# Nanobody edits against a probable 3-hydroxyacyl-CoA dehydrogenase

The surface this nanobody covered on the probable 3-hydroxyacyl-CoA dehydrogenase of Deinococcus radiodurans comprised a helix rich in charged residues, a patch of isoleucine and leucine side chains, and a glycine-rich loop. All structures and outcomes here were computed, and none was confirmed by experiment.

Target sequence: MKIKKAAVIGAGVMGAAIAAQLANAGIPVLLLDIVLPDKPDRNFLAKAGVERALKARPAAFMDNDRARLIEVGNLEDDLKKLKDVDWVLEAIIEKLDAKHDLWEKVEKVVKKTAIISSNSSGIPMHLQIEGRSEDFQRRFVGAHFFNPPRYLHLLEVIPTDKTDPQVVKDFSEFAEHTLGKGVVVANDVPGFVANRIGVYGIVRAMQHMEKYGLTPAEVDQLTGPALGRASSATFRTADLSGLDIISHVATDIGGVTPDDEDFTLTESFKNMVAGGILGDKSGSGFYKKTKDEKARPRFSTTCKPANTKTRARCACPPWTPRANLSPSATPCTPWKARKATSCAPP

Starting nanobody (VHH): EVQLVESGGGLVQPGGSLRLSCAASAFTFSFYAMNWYRQAPGKGRELVAFIRGYGSTSYADSVKGRFTISRDNAKNTLYLQMNSLRPEDTAVYYCASPFKHDESGIYTDYWGQGTLVTVSS

Predicted complex (target, then binder):
């Protein structure tokens, strides 16, 4: 099966960027969004999406002339044009009720041979197709792009139990050969493969923490605000997520790729989980919350890259539970809470 | 600009009934889906009922068989008929439309001001 023309429904940040990437690949795209009642141009939102993609940094279009392949429209006037496309990709608001309303409309007009996809990262694909015909369900497959779609080569293909295996094969071949994507076929569960990529990052940070004698606070400074990220950096995020969940996911990945040391849990982490130190839900993890938050250190010191291999460890032997970690940013035992809140200079 | 105005809330005894209304303006009402959300004190907003543009409906498990969502497209009005009310139905009820986004590409919902329903003996 060949995809010669596509439609993208939703001209928000992701939908417009995906339309641009399809245009980069030479695929004509129908880009649709809702009609805004206070705008005389009924295609205002789809046009705004293309203009945003034309101005995006990094550039969404390989050449701005590629925007000629994008035909803008709206869901009230142009939904009938879906009879002419081979692939419909939904990138609207992450609300199940909105997606159900859309799919009911799309089913009535879409070409019987078209592949139908959602870019959703959080709403299971099987929930979206409830109430649709068996024929629609067989042609439905999740297609999750990463932002920005031009530069992040991974594409998750998410079949449901109802998806025709030939649709999965045909779509994956299109994504690989025409879009240049690295395709991963993922299970229809929340978080898909993105959850596993996040766990990889945490596992690698733990390995590097032990290799270089760093504290969780020092690693979080290197992976959080210092890099322009949110304040909930690597190990703070691990405590919020639950160390038992991280352990479970990392162990599952290791079972599938046993030679991949990138997913090997440290012994200190295994001991924490075995000892019931599971993060915020258990009252402690890499950090322990204290009632006095004034000493809530983000980072007590900065660590030097690479050359810290030989720097004395922050006197942080293998992870063991501490009887009293105060404040919450104080890291591991057996060194005391004051060592956990202050570490040797990087 | 989309305007959504809820009415019909009040105090009602357990087992009683109440009918909420939402007057909608400034969009093609009959084309778009409409929904009711509620928010109990100290809790997040939850979807109660949803009516699609083509008329099909969905309900939260907690209200199935007791609540009925409907719309009158000629009057641009959304309704929620609430029967067999329980104390746990006490909440502020919001009419909403799941519009996609503003011109900056950021998704937003349109919400009404809400109407308070109190179920209490």
């Amino acid at each position: 099966m060949k995809i010669k023309k596509a439609a993208v429904i939703g001209a928000g940040v992701m939908g417009a960027a995906i339309a641009a990437q399809l245009a980069n690949a030479g695929i004509p795209v129908l880009l649709l969004d809702i009609v805004l009642p206070d705008k005389p141009d009924r295609n205002f939102l789809a046009k705004a999406g293309v203009e945003r993609a034309l101005k995006a940094r990094p550039a969404a279009f390989m050449d701005n002339d590629r925007a000629r392949l994008i035909e803008v429209g709206n869901l009230e006037d142009d939904l009938k044009k879906l009879k002419d496309v081979d692939w419909v990709l939904e990138a609207i608001i992450e609300k199940l009720d909105a997606k159900h309303d859309l799919w009911e409309k799309v089913e009535k007009v879409v070409k019987k041979t078209a592949i139908i996809s959602s870019n959703s990262s959080g709403i299971p694909m099987h929930l979206q197709i409830e109430g649709r015909s068996e024929d629609f369900q067989r042609r439905f497959v999740g297609a999750h792009f990463f932002n920005p779609p031009r530069y992040l080569h991974l594409l998750e293909v998410i079949p449901t139990d109802k998806t025709d295996p030939q649709v999965v094969k045909d779509f994956s071949e299109f994504a690989e050969h025409t879009l240049g994507k690295g395709v991963v076929v993922a299970n229809d569960v929340p978080g898909f493969v993105a959850n596993r990529i996040g766990v990889y990052g945490i596992v690698r940070a733990m390995q590097h923490m032990e290799k270089y004698g760093l504290t969780p606070a020092e690693v979080d400074q290197l992976t959080g605000p210092a890099l322009g990220r949110a304040s909930s950096a690597t190990f703070r995020t691990a405590d919020l997520s639950g160390l038992d969940i991280i352990s479970h996911v990392a162990t599952d990945i290791g079972g599938v790729t046993p030679d991949d040391e990138d997913f090997t849990l440290t012994e200190s982490f295994k001991n924490m989980v075995a000892g019931g130190i599971l993060g915020d839900k258990s009252g402690s993890g890499f950090y322990k919350k204290t009632k006095d938050e004034k000493a809530r250190p983000r980072f007590s010191t900065t660590c030097k890259p690479a050359n810290t291999k030989t720097r004395a460890r922050c006197a942080c032997p293998p992870w063991t539970p501490r009887a009293n970690l105060s404040p919450s940013a104080t890291p591991c035992t057996p060194w005391k809470a004051r060592k956990a809140t202050s570490c040797a200079p990087p | 600009e989309v305007q959504l105005v809820e009415s019909g809330g009040g105090l009602v005894q357990p087992g009683g009934s109440l009918r909420l209304s939402c007057a909608a303006s400034a969009f093609t009402f009959s084309f778009y889906a409409m929904n009711w959300y509620r928010q109990a004190p100290g809790k997040g907003r939850e979807l109660v009922a949803f009516i699609r543009g083509y008329g099909s409906t969905s309900y939260a498990d907690s209200v199935k068989g007791r609540f009925t969502i409907s719309r009158d497209n000629a009057k641009n009005t959304l309704y929620l008929q609430m029967n067999s009310l329980r104390p746990e139905d006490t909440a502020v009820y919001y009419c909403a439309s799941p519009f996609k986004h503003d011109e900056s590409g950021i998704y937003t919902d349109y919400w009404g001001q809400g109407t308070l329903v109190t179920v209490s003996s």

Numbering is sequential along each chain and follows no antibody scheme. Each design was built on, and compared with, the best one up to that point, called the baseline.

## p.Lys100His and p.Gly105Glu

Together, p.Lys100His and p.Gly105Glu reduced predicted target engagement relative to the starting baseline. Both positions lay in CDR3, where Lys100 had only grazed target Ile34, and Gly105 had brushed target Gly12, Val13 and Arg52. The variant could not be placed reliably. Glutamate may have crowded a spot suited to glycine, but the edits were not tested separately, and neither was kept.

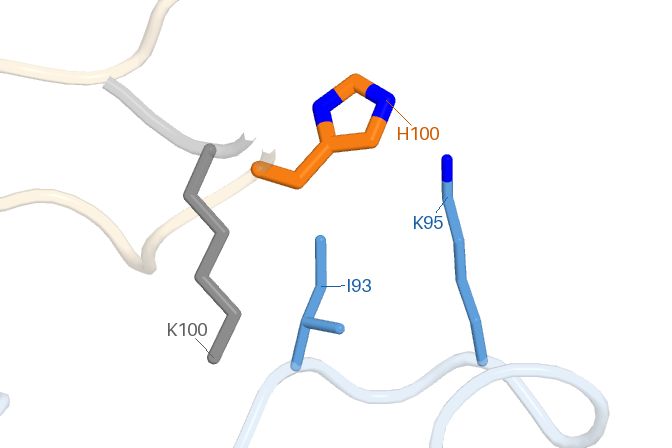
Binder p.Lys100His near target Ile93 and Lys95, with the old binder overlaid on the new pose, the old side chain gray, the new one orange and target residues blue. Dashes in these pictures mark polar contacts in a single prediction; the text follows the consensus of the predictions, so the two can differ.

## p.Gly53Ser and p.Phe99Trp

Predicted affinity with p.Gly53Ser and p.Phe99Trp showed an improvement over the baseline. In CDR2, Ser53 kept glycine's backbone hydrogen bond to target Asp101 and added side-chain bonds to target Asp101 and Lys105. In CDR3, Phe99 had scarcely reached target Ile34 and Ile93, whereas the larger tryptophan settled against target Ile34, Leu75 and Ile92.

Binder Arg52 lost its salt bridge to target Glu104, and binder His101 its packing against target Gly12. The new bonds, the fuller hydrophobic contact or both presumably outweighed those losses. Both edits were carried forward.

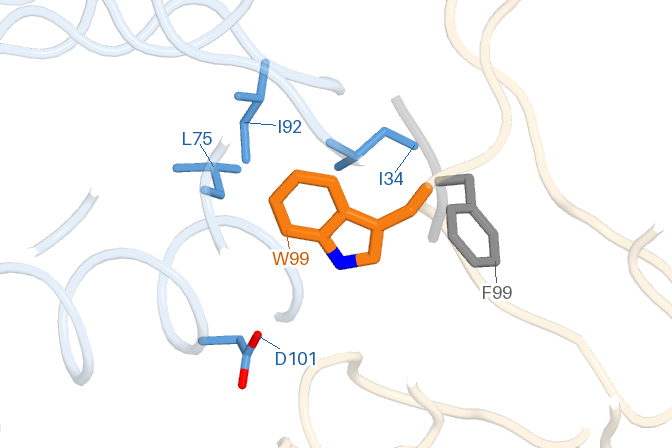
Binder p.Phe99Trp with target Ile34, Leu75, Ile92 and Asp101.

## p.Phe31Asp and p.Ser53Gly

With p.Phe31Asp and p.Ser53Gly, modelled affinity for the target decreased sharply. Phe31 in CDR1 had rested against target Leu75, Glu76 and Lys105, with a backbone hydrogen bond to that lysine. No dependable pose emerged for the variant. Aspartate may have been repelled by target Glu76, although the binder also lost its Ser53 hydroxyl. The baseline stood.

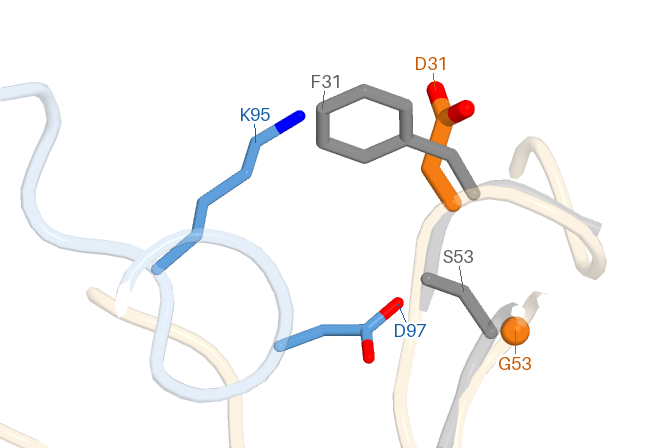
Binder p.Phe31Asp and p.Ser53Gly with target Lys95 and Asp97, the old binder superimposed on the new pose.

## p.Phe31Leu and p.Ser53Gly

Compared with the baseline, p.Phe31Leu with p.Ser53Gly produced much looser predicted binding. Placement was again uncertain. Leucine preserved hydrophobicity, so charge alone could not explain both results. Each pair removed the binder's Phe31 ring and Ser53 hydroxyl, and either loss could have mattered. These edits were also dropped.

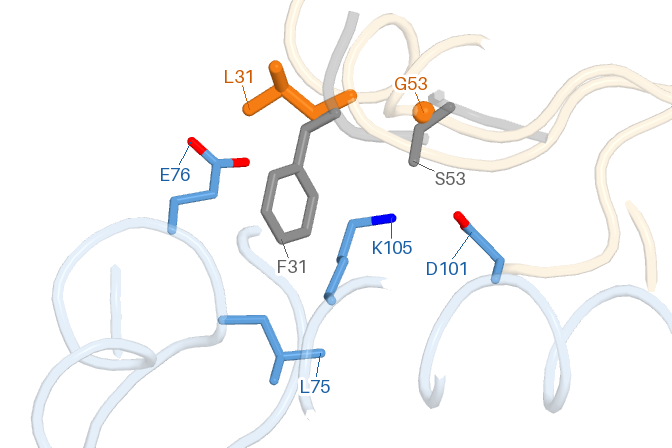
Binder p.Phe31Leu and p.Ser53Gly with target Leu75, Glu76, Asp101 and Lys105.

## p.Trp99Val

The effect of p.Trp99Val was a large reduction in computed target engagement. Tryptophan had spanned target Ile34, Leu75 and Ile92, while the valine variant had no well-defined pose. A short, branched side chain probably could not reach across that patch, so Trp99 stayed.

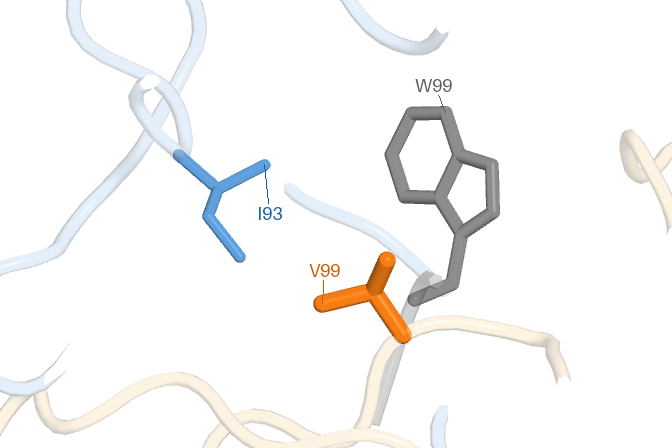
Binder p.Trp99Val with target Ile93, the old binder overlaid on the new pose.

## p.Ser53Gly and p.Trp99Met

Expected affinity with p.Ser53Gly and p.Trp99Met showed a steep decline from the baseline. The binder gave up its hydroxyl bonds to target Asp101 and Lys105 along with its indole ring, and no trustworthy pose remained. Flexible methionine may have been a poor substitute for a broad, rigid ring, but its share of the decline was not isolated. Neither edit was retained.

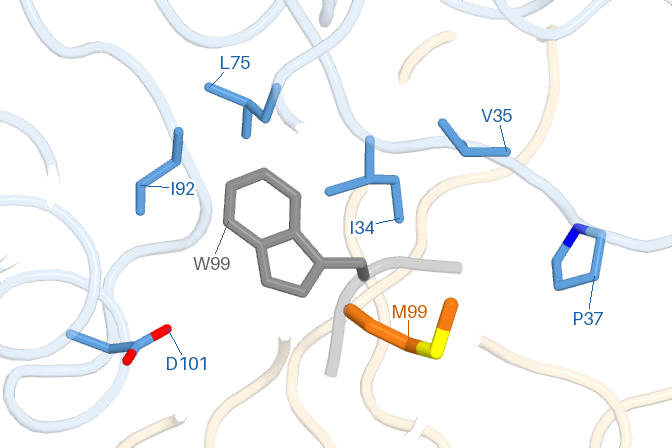
Binder p.Trp99Met with target Ile34, Val35, Pro37, Leu75, Ile92 and Asp101.

## p.Arg52Thr

The p.Arg52Thr variant's predicted affinity increased slightly. In CDR2, arginine had formed a salt bridge with target Asp97, hydrogen-bonded to target His100, and lain against that histidine and target Asp101. Threonine fitted against target His100, Asp101 and Glu104 and hydrogen-bonded to the glutamate.

Binder Phe50 also gained contact with target His100, and binder Tyr107 bonded to the backbone of target Ala11. A compact polar residue seemingly let the binder sit well enough to offset the lost salt bridge. This became the baseline.

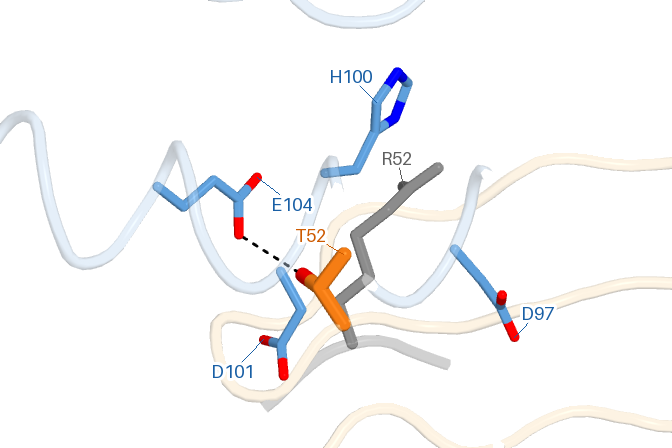
Binder p.Arg52Thr with target Asp97, His100, Asp101 and Glu104.

## p.Trp99Glu

Against the new baseline, p.Trp99Glu gave far looser modelled binding. Tryptophan had by then been covering target Ile34, Leu75, Ile92 and Ala98, and the variant could not be positioned with confidence. Burying a carboxylate among those nonpolar groups would probably have been costly. The edit was discarded.

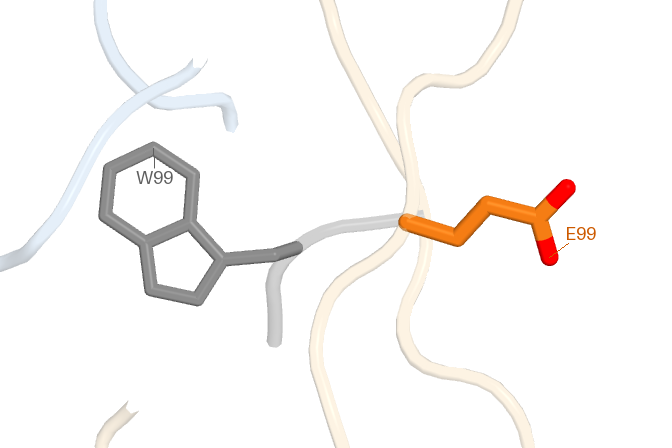
Binder p.Trp99Glu, with the old binder overlaid on the new pose and no target residue near enough to draw.

## p.Asn35Gly

Predicted target engagement was greatly reduced by p.Asn35Gly. Asn35 in CDR1 had hydrogen-bonded to target Asp97, whereas glycine made no consistent contact. Bonds from binder Ala33 to target Asp101 and from binder Tyr37 to target Lys95 also disappeared, despite new contacts for binder Trp99. The bond at position 35 may have steadied its neighbours. The baseline was unchanged.

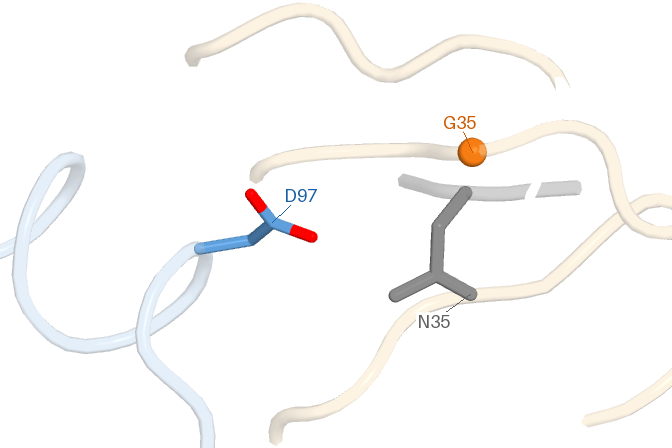
Binder p.Asn35Gly with target Asp97.

## p.Asn35Ser

Computed affinity with p.Asn35Ser improved over the baseline. Serine preserved the hydrogen bond to target Asp97. The binder's framework Tyr37 gained its own bond to that aspartate and contact with target Lys95, and binder Trp99 reached target Ile93, although binder Pro98 lost its packing. Read alongside the glycine result, this suggested that a shorter side chain helped provided it could still make the bond. Ser35 was carried forward.

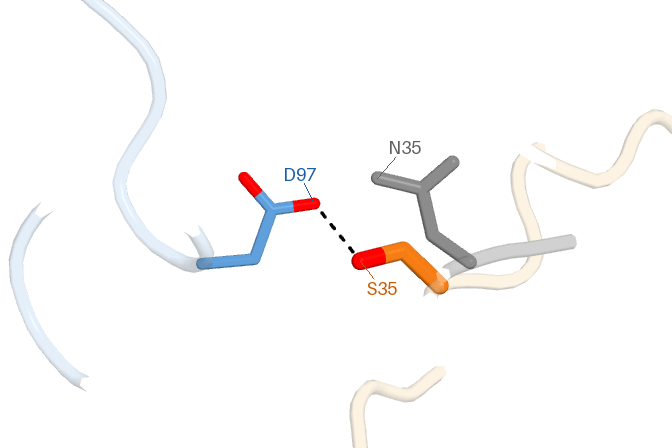
Binder p.Asn35Ser with target Asp97.

## p.Phe31Arg

The p.Phe31Arg variant's expected affinity decreased substantially. Arginine formed a salt bridge with target Glu76 and kept the backbone bond to target Lys105, but no longer packed against that lysine or target Leu75. Neighbouring binder Tyr32 lost its hold on target Ile34 and Glu76. The ion pair apparently could not repay the lost aromatic packing, and Phe31 stayed.

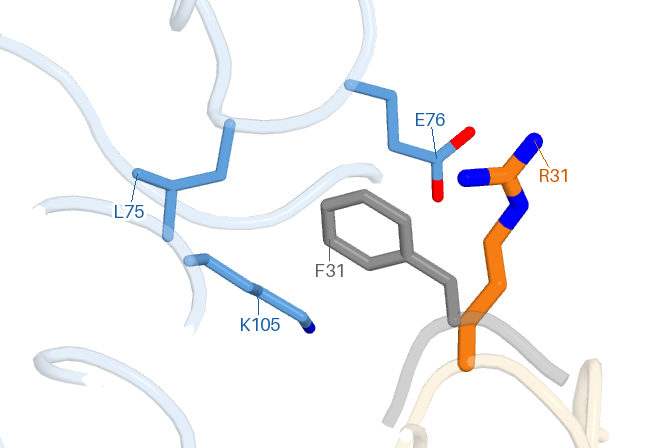
Binder p.Phe31Arg with target Leu75, Glu76 and Lys105.

## p.Tyr107Leu

Set against the baseline, p.Tyr107Leu produced much weaker predicted binding. This CDR3 tyrosine had hydrogen-bonded to the target backbone at Ala11, Gly12 and Ala91 while lying against target Gly12, Ile92 and Ile93. Leucine retained only the Ile93 contact. The site appeared to favor a ring with a polar tip, and the edit was dropped.

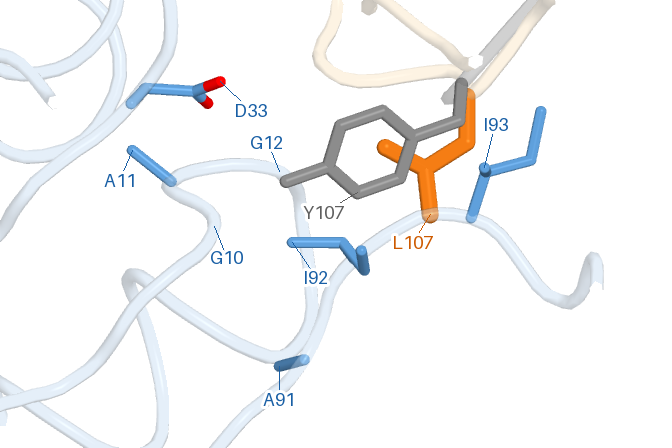
Binder p.Tyr107Leu with target Gly10, Ala11, Gly12, Asp33, Ala91, Ile92 and Ile93.

## p.Asp109Gln

The p.Asp109Gln edit strongly reduced modelled target engagement. Asp109 in CDR3 had formed a salt bridge with target Lys95, and the glutamine variant yielded no reliable pose. Loss of the negative charge was a likely cause, though the added length could have contributed. Asp109 was kept.

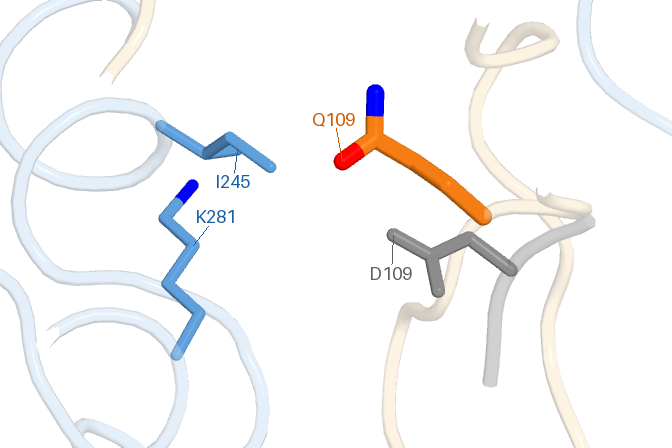
Binder p.Asp109Gln with target Ile245 and Lys281, the old binder superimposed on the new pose.

## p.Phe31Tyr

Predicted affinity with p.Phe31Tyr showed no real departure from the baseline. Tyrosine kept the ring's contacts with target Leu75, Glu76 and Lys105 and added a hydrogen bond to the Leu75 backbone, while binder Ser53 lost its bond to target Lys105. Gain and loss may have cancelled, and the baseline retained phenylalanine.

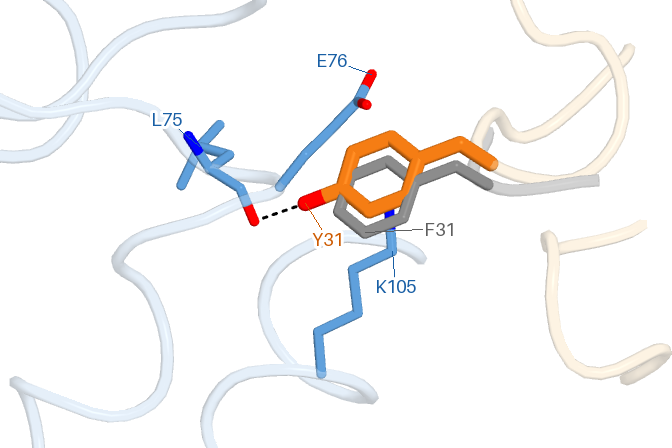
Binder p.Phe31Tyr with target Leu75, Glu76 and Lys105.

## What the predictions favored

The best design combined p.Asn35Ser, p.Arg52Thr, p.Gly53Ser and p.Phe99Trp. Its predicted binding was far better than the start's, with moderate confidence in the modelled interface.

Final sequence: EVQLVESGGGLVQPGGSLRLSCAASAFTFSFYAMSWYRQAPGKGRELVAFITSYGSTSYADSVKGRFTISRDNAKNTLYLQMNSLRPEDTAVYYCASPWKHDESGIYTDYWGQGTLVTVSS

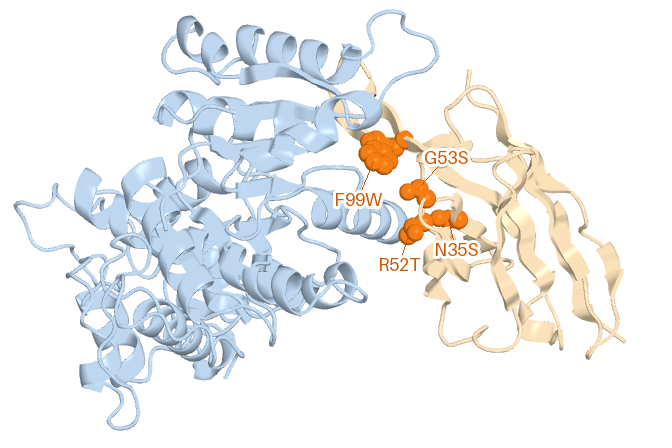
The whole final complex, with the target pale blue, the binder pale orange and side chains that differ from the start as orange spheres.

Over the target's hydrophobic patch, the predictions favored aromatic binder residues: tryptophan at 99, phenylalanine or tyrosine at 31, and tyrosine at 107, whose hydroxyl also reached the glycine-rich loop. Along the charged helix they favored small hydrogen-bonding side chains: serine at binder position 35, threonine by a slight margin at 52, and serine at 53, although that position was never edited alone. Aspartate at binder position 109 was preferred opposite target Lys95.

On the binder, the predictions argued against small or charged residues at 99, giving up the ring at 31 or 107, removing the side chain at 35, and replacing the charge at 109 with a neutral amide.